Client: The target is a DUF6985 domain-containing protein from an unclassified Pseudophaeobacter. Its site spans strands, loops and helices, mixing acidic side chains with hydrophobic patches.

The target sequence is: MEFFFDRYFWQAQLQSEDWAAFTGGTAILLTFAPEGRDESPLRADERALADWVERNLAQQKPHVLAAIYQAYPDLRQQFFVDFDIEENIQDLPSLETMQDLVQVIDLIGVNVHQISNDGIPYVGYEFSCAWDEEHGLGVLMHRDRIVELGAADVAMTLWMVEEDLDADGS

The starting design, a 75-residue minibinder, is: MRRSWRGRSRELVQRRRLVTAKVLYQSREVSKGGRDEVRLIIEEAYYALMREGVPLETVYRLIDRLIEELKARAR

In silico complex, binder last:
């Protein structure tokens, strides 16, 4: 991976055939330490965390999609209730399979947190979504476990990572 | 004429992402990259405003001002 520094964080572009339907065939933007880092080059241990994520995007995909798919009916229903409007049903259809999520989410980027547990980084998936255009959708993970699902900023949130570690290692 | 949610949401989330990164980076610079009371104050304030649904532009302006005040006091 070739990293570049963009104001606040180190970023790289990744290609993933497994995620291509959700990116529209474009590269995935990977960000290291979304909570902020200086512009000194990434160390070998930092690169190793990012490399783990590159190798495991395909493995994590079904877990991420399953969590979103399970949440979608409630998110869809809450949208209609909250806005007290009849939206275009084509924008928020009922979905029959996890693959149908392509109709309502796009993967914008993947965040590699500088905090790890057992040598495995926390990973945040960041999406745009049809039911909340302003806040988006974020999924924070460790290994195959969903730590948190919420607005897109969940995928960037260091203190949620720290709280998960504290609860696990109490 | 209504546009696709994809273009609107992508643009809004990307703008939010950049401002969120700014907030998180600056909070760590004030705390010198460690977990401390100042960093926690900034981040707790940011997420509290976001949970309350305060308009994003208002959140960013208030948090930017908070960060600048804390930087000035730390000198």

Consultant: The structures and binding effects are all predictions, not measurements, and may be mistaken.

Client: How does p.Ala21Gln + p.Leu24Val stack up against the starting design?

Consultant: Roughly level in predicted binding. In the binder's first helix, Gln21 keeps alanine's contact with target Phe9 and adds Tyr8, while Val24 touches target Glu35 as leucine does. Binder Arg17 loses target Met156. The starting design stays.

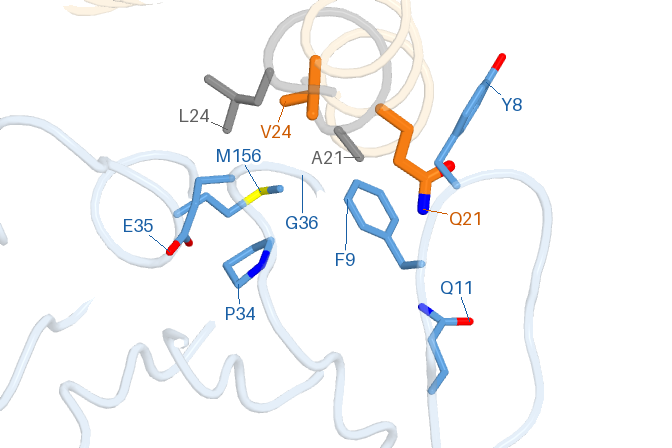
Close-up of p.Ala21Gln + p.Leu24Val near target Tyr8, Phe9 and Glu35, with old side chains gray, new ones orange and target residues blue. Only one of the repeated predictions is pictured each time, with dashes for its possible hydrogen bonds; a bond that most other predictions lack is treated as absent in the text.

Client: What happens to binding with p.Ser9Lys + p.Leu12Tyr + p.Arg28Thr + p.Tyr47Val?

Consultant: It is predicted to decrease. Originally, binder Ser9 hydrogen-bonds to the backbone of target Cys129 and Glu133, and binder Leu12, Arg28 and Tyr47 all rest against the target. The variant has no reliable pose, so the cause is unclear.

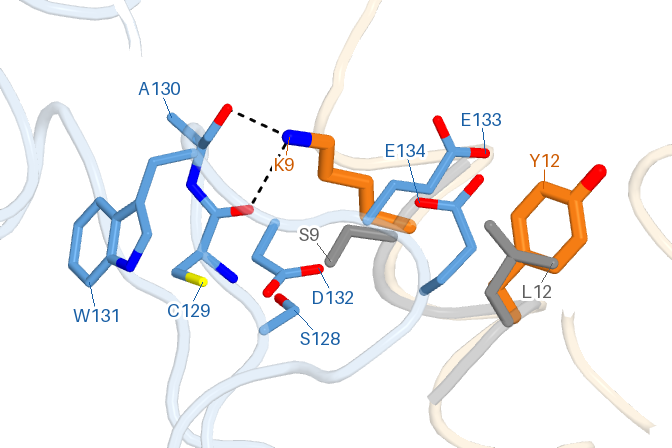
Close-up of p.Ser9Lys + p.Leu12Tyr near target Cys129, Glu133 and Glu134.

Client: Does p.Trp5Asn + p.Leu56Lys bring stronger binding?

Consultant: No, modelled binding weakens. Binder Trp5, in a loop, covers a broad target patch including Val104, Ile105 and Ala130, while Leu56, in the third helix, touches target Glu134. Losing that hydrophobic bulk plausibly hurts, but the variant cannot be placed confidently.

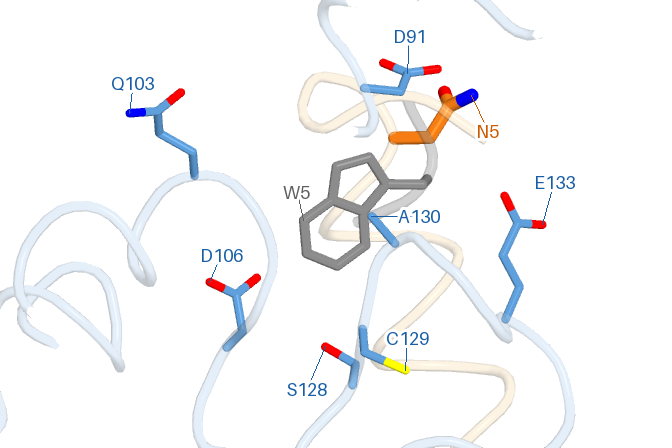
Close-up of p.Trp5Asn, laid onto the earlier pose, near target Ser128, Cys129 and Ala130.

Client: Where does p.Leu18Arg stand against the best design so far?

Consultant: About level in the predictions. Neither side chain makes a lasting target contact from this first-helix position, so the added charge seems to find no partner. It is not kept.

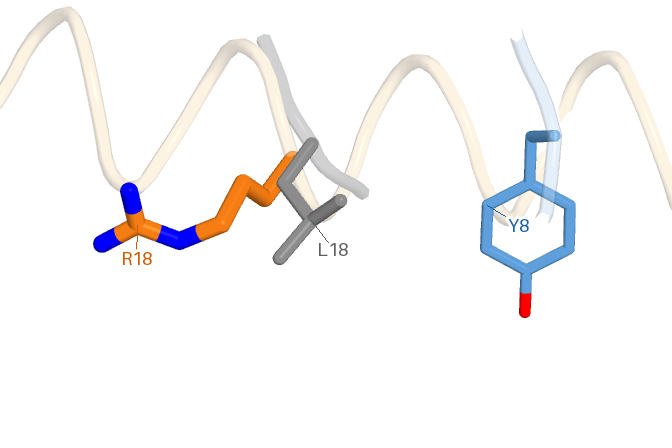
Close-up of p.Leu18Arg near target Tyr8.

Client: Suppose I introduce p.Ser9Tyr + p.Arg39Tyr + p.Glu43Trp + p.Tyr47Gln. What happens?

Consultant: Predicted binding stays put. Binder Tyr9 reaches target Ile108 and hydrogen-bonds to Glu126. In the second helix, Tyr39 bonds to target Glu35 and Trp43 lies against target Thr157 and Trp159. However, Gln47 gives up most of tyrosine's packing, and binder Arg8 loses its salt bridge to target Glu133. Gains and losses may cancel, and the starting design stays.

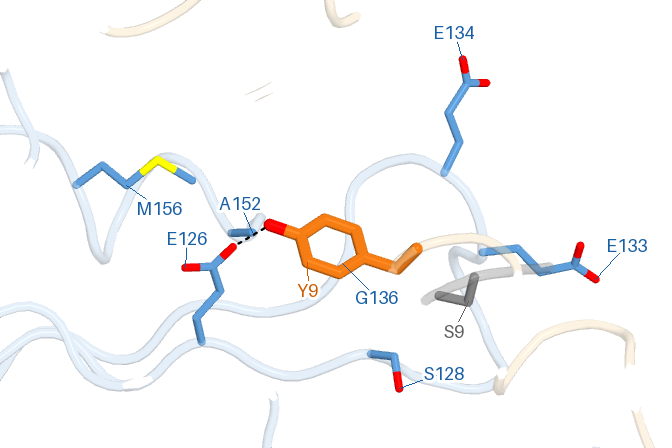
Close-up of p.Ser9Tyr near target Glu126, Ser128 and Glu133.

Client: Does p.Tyr25Phe + p.Tyr47Arg strengthen binding?

Consultant: Yes, stronger binding is predicted, and both substitutions carry forward. Binder Phe25 keeps target Tyr8 and Gly36 but drops Arg37. Binder Arg47 trades packing against target Asp153, Thr157 and Trp159 for a salt bridge with Glu163. Binder Arg16 also gains a bridge to target Glu126, although binder Ser9 loses its backbone partners. Charge pairing may suit this acidic surface, but neither substitution is isolated.

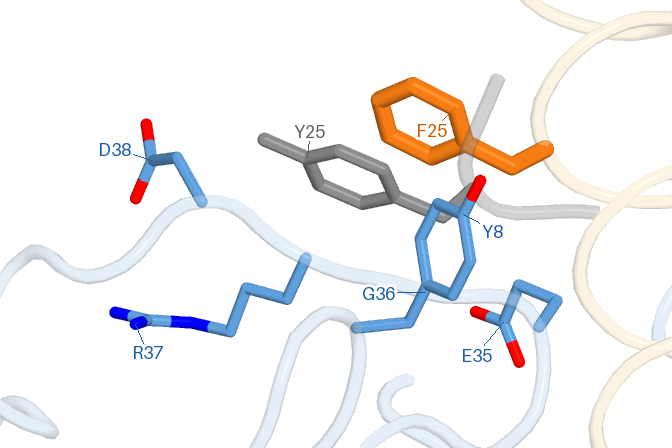
Close-up of p.Tyr25Phe near target Tyr8, Gly36 and Arg37.

Client: How does p.Arg6Gln + p.Arg16Thr + p.Glu43Leu + p.Leu56Asn compare with that design?

Consultant: It is predicted to fall behind. Binder Gln6 and Thr16 still make hydrogen bonds, but the arginines' salt bridges to target Asp106 and Glu126 disappear. Position 43 loses target Trp159, and Asn56 only grazes target Glu134. Lost charge and lost packing could both contribute.

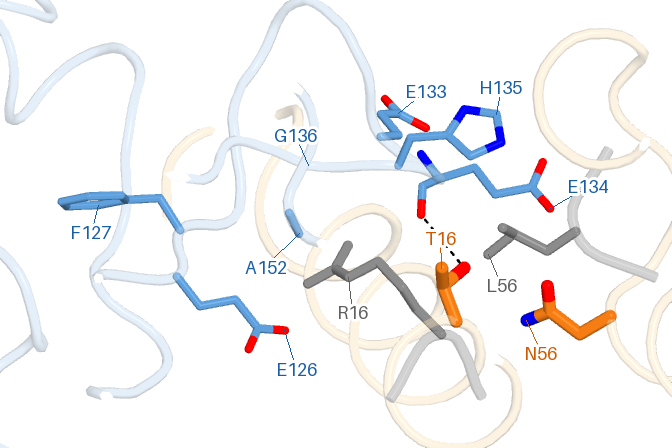
Close-up of p.Arg16Thr + p.Leu56Asn near target Glu126, Glu134 and His135.

Client: What does p.Phe25Tyr + p.Arg39Ala do to binding?

Consultant: Computed binding holds steady, so neither is adopted. Binder position 25 loses target Tyr8 and Gly36, and Ala39 cannot keep arginine's salt bridge to target Glu162. Those contacts appear dispensable in this pose.

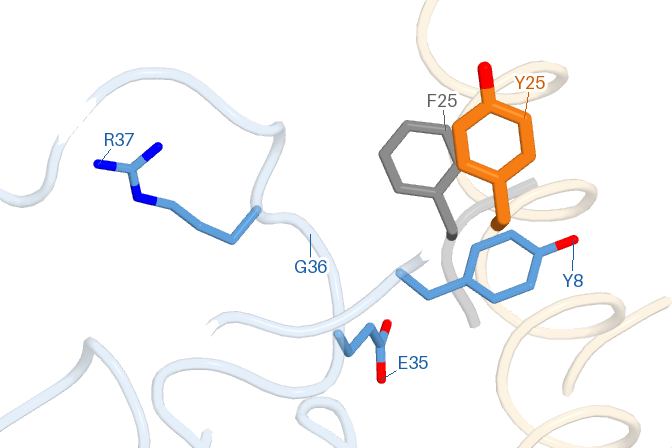
Close-up of p.Phe25Tyr near target Tyr8 and Gly36.

Client: Is binding stronger with p.Trp5Tyr + p.Val23Trp?

Consultant: No, it is expected to weaken, and no dependable pose emerges. Tyrosine may be too small for the target patch around Val104 and Ile105. Binder Val23 has no steady target contact, but a bulky replacement could also disturb the first helix's packing.

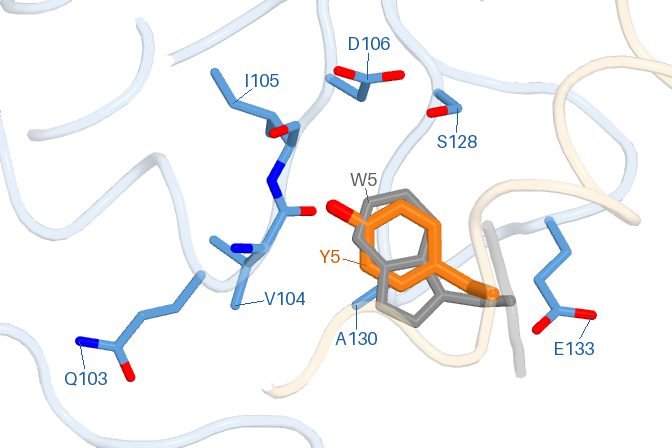
Close-up of p.Trp5Tyr near target Val104, Ile105 and Ala130.

Client: How does p.Leu56Lys alone stack up?

Consultant: Behind the best design so far, by prediction. Binder Leu56 nestles against target Glu134 and His135, and its backbone hydrogen-bonds to Glu134. Lysine keeps none of this, the pose shifts, and binder Arg16 loses its bridge to target Glu126. Nearby acidity apparently does not make a positive charge a substitute for packing.

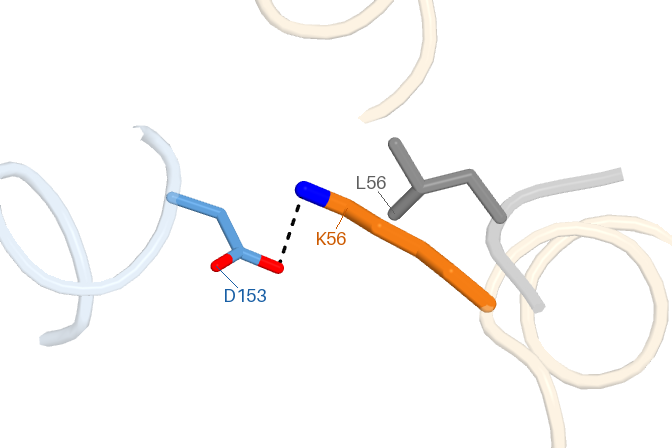
Close-up of p.Leu56Lys near target Asp153, with the old binder laid onto the new pose.

Client: What happens if I introduce p.Val13Pro + p.Arg16Ala + p.Leu24Phe + p.Arg47Lys?

Consultant: Predicted binding drops sharply, with no trustworthy pose. Binder Val13 normally touches target Ile108, and proline may distort its helix. Ala16 cannot bridge to target Glu126. Binder Leu24's packing and Arg47's salt bridge are also at stake, so no single substitution takes the blame.

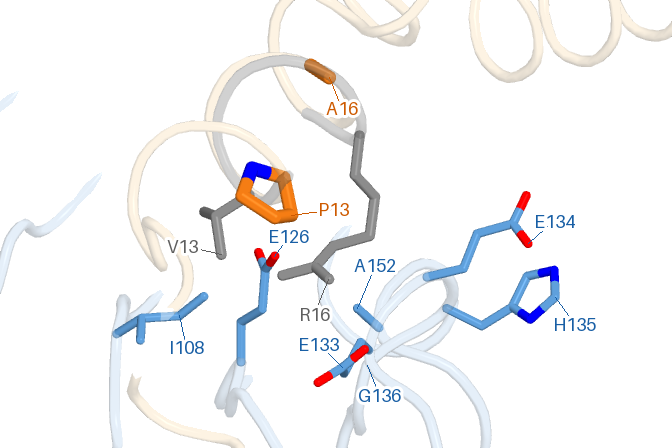
Close-up of p.Val13Pro + p.Arg16Ala near target Ile108, Glu126 and His135.

Client: Does p.Leu12Glu + p.Tyr46His bring stronger binding?

Consultant: No, modelled binding weakens. Binder Leu12's contact with target Glu133 goes, as do Tyr46's hydrogen bond to target Asp153 and its packing there and on Trp159. The binder shifts, and neither new side chain holds a steady contact.

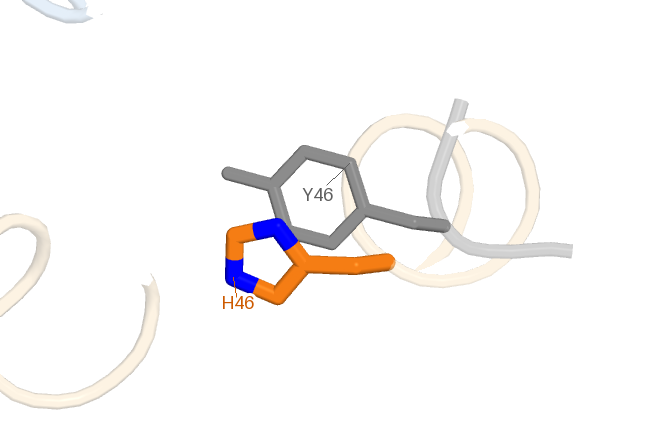
Close-up of p.Tyr46His, with the old binder laid onto the new pose and no target residue near enough to draw.

Client: And how does p.Tyr46His compare on its own?

Consultant: It comes out ahead in predicted binding and is kept. Binder His46 touches target Asp153 without tyrosine's hydrogen bond. Along the same helix, Leu40 and Glu44 gain target Trp159, and Arg47 trades its salt bridge for contact with target Met160. The smaller ring may let this helix settle differently. This also implicates p.Leu12Glu in the previous variant, perhaps through repulsion from target Glu133.

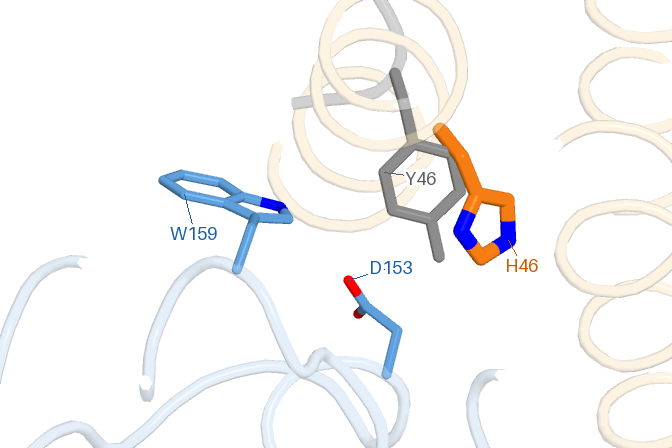
Close-up of p.Tyr46His near target Asp153 and Trp159.

Client: What becomes of binding with p.Arg6Phe + p.Leu24Phe + p.Phe25Tyr + p.Arg39Met?

Consultant: A large decrease is predicted. Binder Arg6 bridges to target Asp106 and hydrogen-bonds to the Val102 backbone, and a phenylalanine side chain can do neither. Met39 likewise cannot keep arginine's current bridge to target Glu35. Binder positions 24 and 25 previously touch target Glu35 and Tyr8. With the new pose uncertain, these effects cannot be separated.

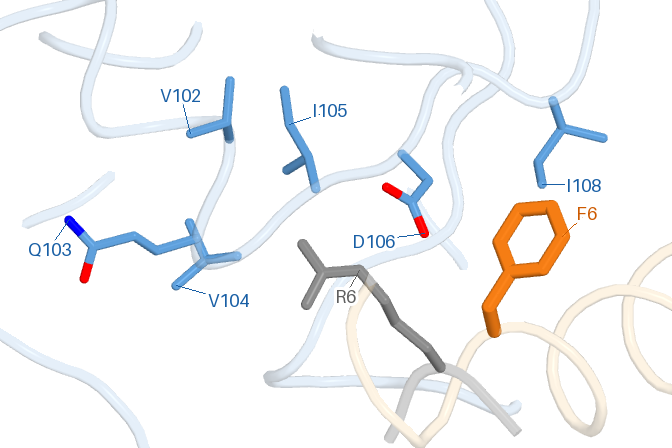
Close-up of p.Arg6Phe near target Val102 and Asp106.

Client: Does p.Glu43Asp + p.Ile67Val improve binding?

Consultant: Yes, computed binding strengthens, and both carry forward. Binder Glu43 sits near the like charge of target Glu35. The shorter Asp43 rests against target Trp159, though close to another acid, Glu162. Binder position 67 has no steady contact either way, and His46 loses target Asp153, so the contacts explain little of the gain.

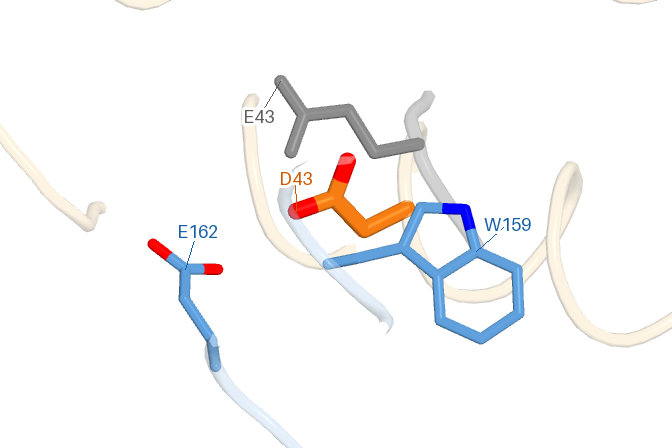
Close-up of p.Glu43Asp near target Trp159 and Glu162, with the old binder laid onto the new pose.

Client: How does p.Arg15Asn + p.Asp43Phe + p.Tyr60Leu + p.Arg65Glu fare against the best design so far?

Consultant: Ahead of it in the predictions, so all four are kept. The pose shifts, and binder Phe43 lies against target His135 and Ala151, replacing an acid near an acid with nonpolar packing. Binder Asn15 now brushes target Arg7, Leu60 gives up tyrosine's hydrogen bond to target Asp153, and position 65 stays out of contact. Phe43 is a plausible contributor, but it is not isolated.

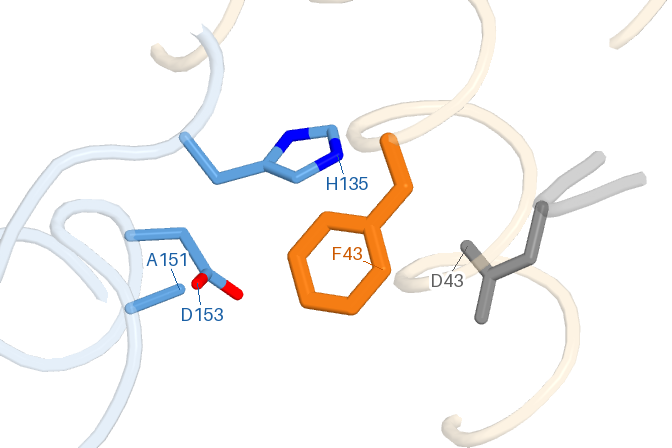
Close-up of p.Asp43Phe near target His135 and Ala151, with the old binder laid onto the new pose.

Client: What happens with p.Val13Tyr + p.Ser27Ala?

Consultant: Binding is expected to decrease. Binder Tyr13 keeps target Ile108 and adds Glu126, but the binder moves, and its Arg17, Leu18 and Thr20 lose packing contacts. Position 27 has no steady contact either way. The larger ring may displace the first helix.

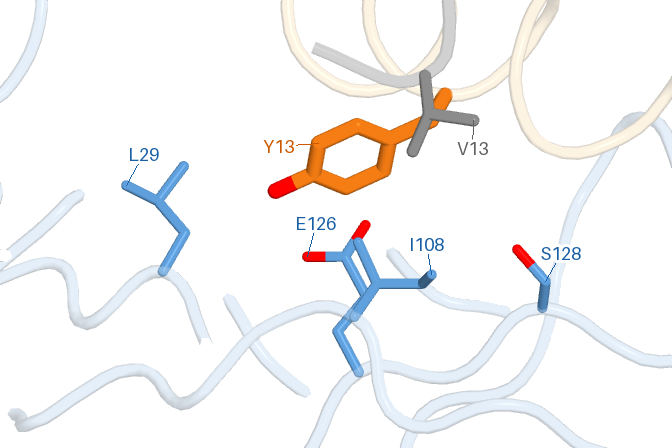
Close-up of p.Val13Tyr near target Ile108 and Glu126.

Client: Which design is best overall?

Consultant: The one carrying p.Arg15Asn + p.Tyr25Phe + p.Glu43Phe + p.Tyr46His + p.Tyr47Arg + p.Tyr60Leu + p.Arg65Glu + p.Ile67Val. Its predicted binding is far better than the starting design's, and its interface is modelled with confidence.

Its sequence is: MRRSWRGRSRELVQNRRLVTAKVLFQSREVSKGGRDEVRLIIFEAHRALMREGVPLETVLRLIDELVEELKARAR

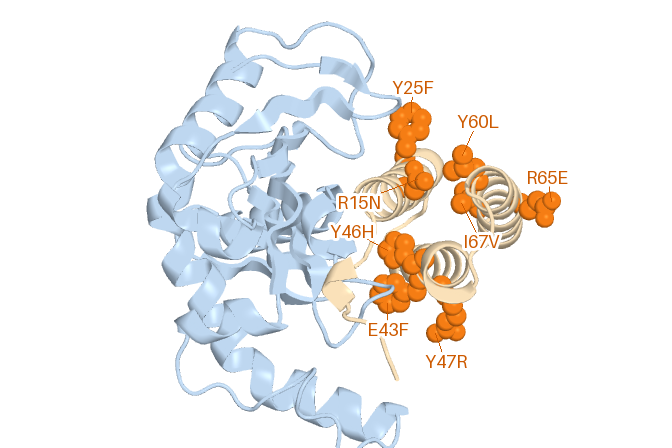
The final complex, with the target pale blue, the binder pale orange and side chains that differ from the start as orange spheres.

Client: So what does this target want from a binder?

Consultant: The predictions favor a large aromatic anchor together with well-placed positive charges. Binder Trp5 covers the target patch around Val104 and Ile105. Binder Arg6 pairs with target Asp106, Arg8 with target Glu133, and Arg16 and Arg17 with target Glu126. Compact Val13 suits target Ile108.

On the binder's second helix, they favor phenylalanine at 43 and histidine at 46 beside target His135. In that final pose, binder Arg35, Arg39 and Arg51 bridge to target Glu163, Asp153 and Glu134 respectively, and binder Arg47 rests against target Glu134.

They disfavor lysine at binder position 56 and, by inference, an acid at 12. Shrinking Trp5, removing Arg6 or Arg16, and putting proline or tyrosine at 13 also look unfavorable, although that evidence comes only from combined substitutions.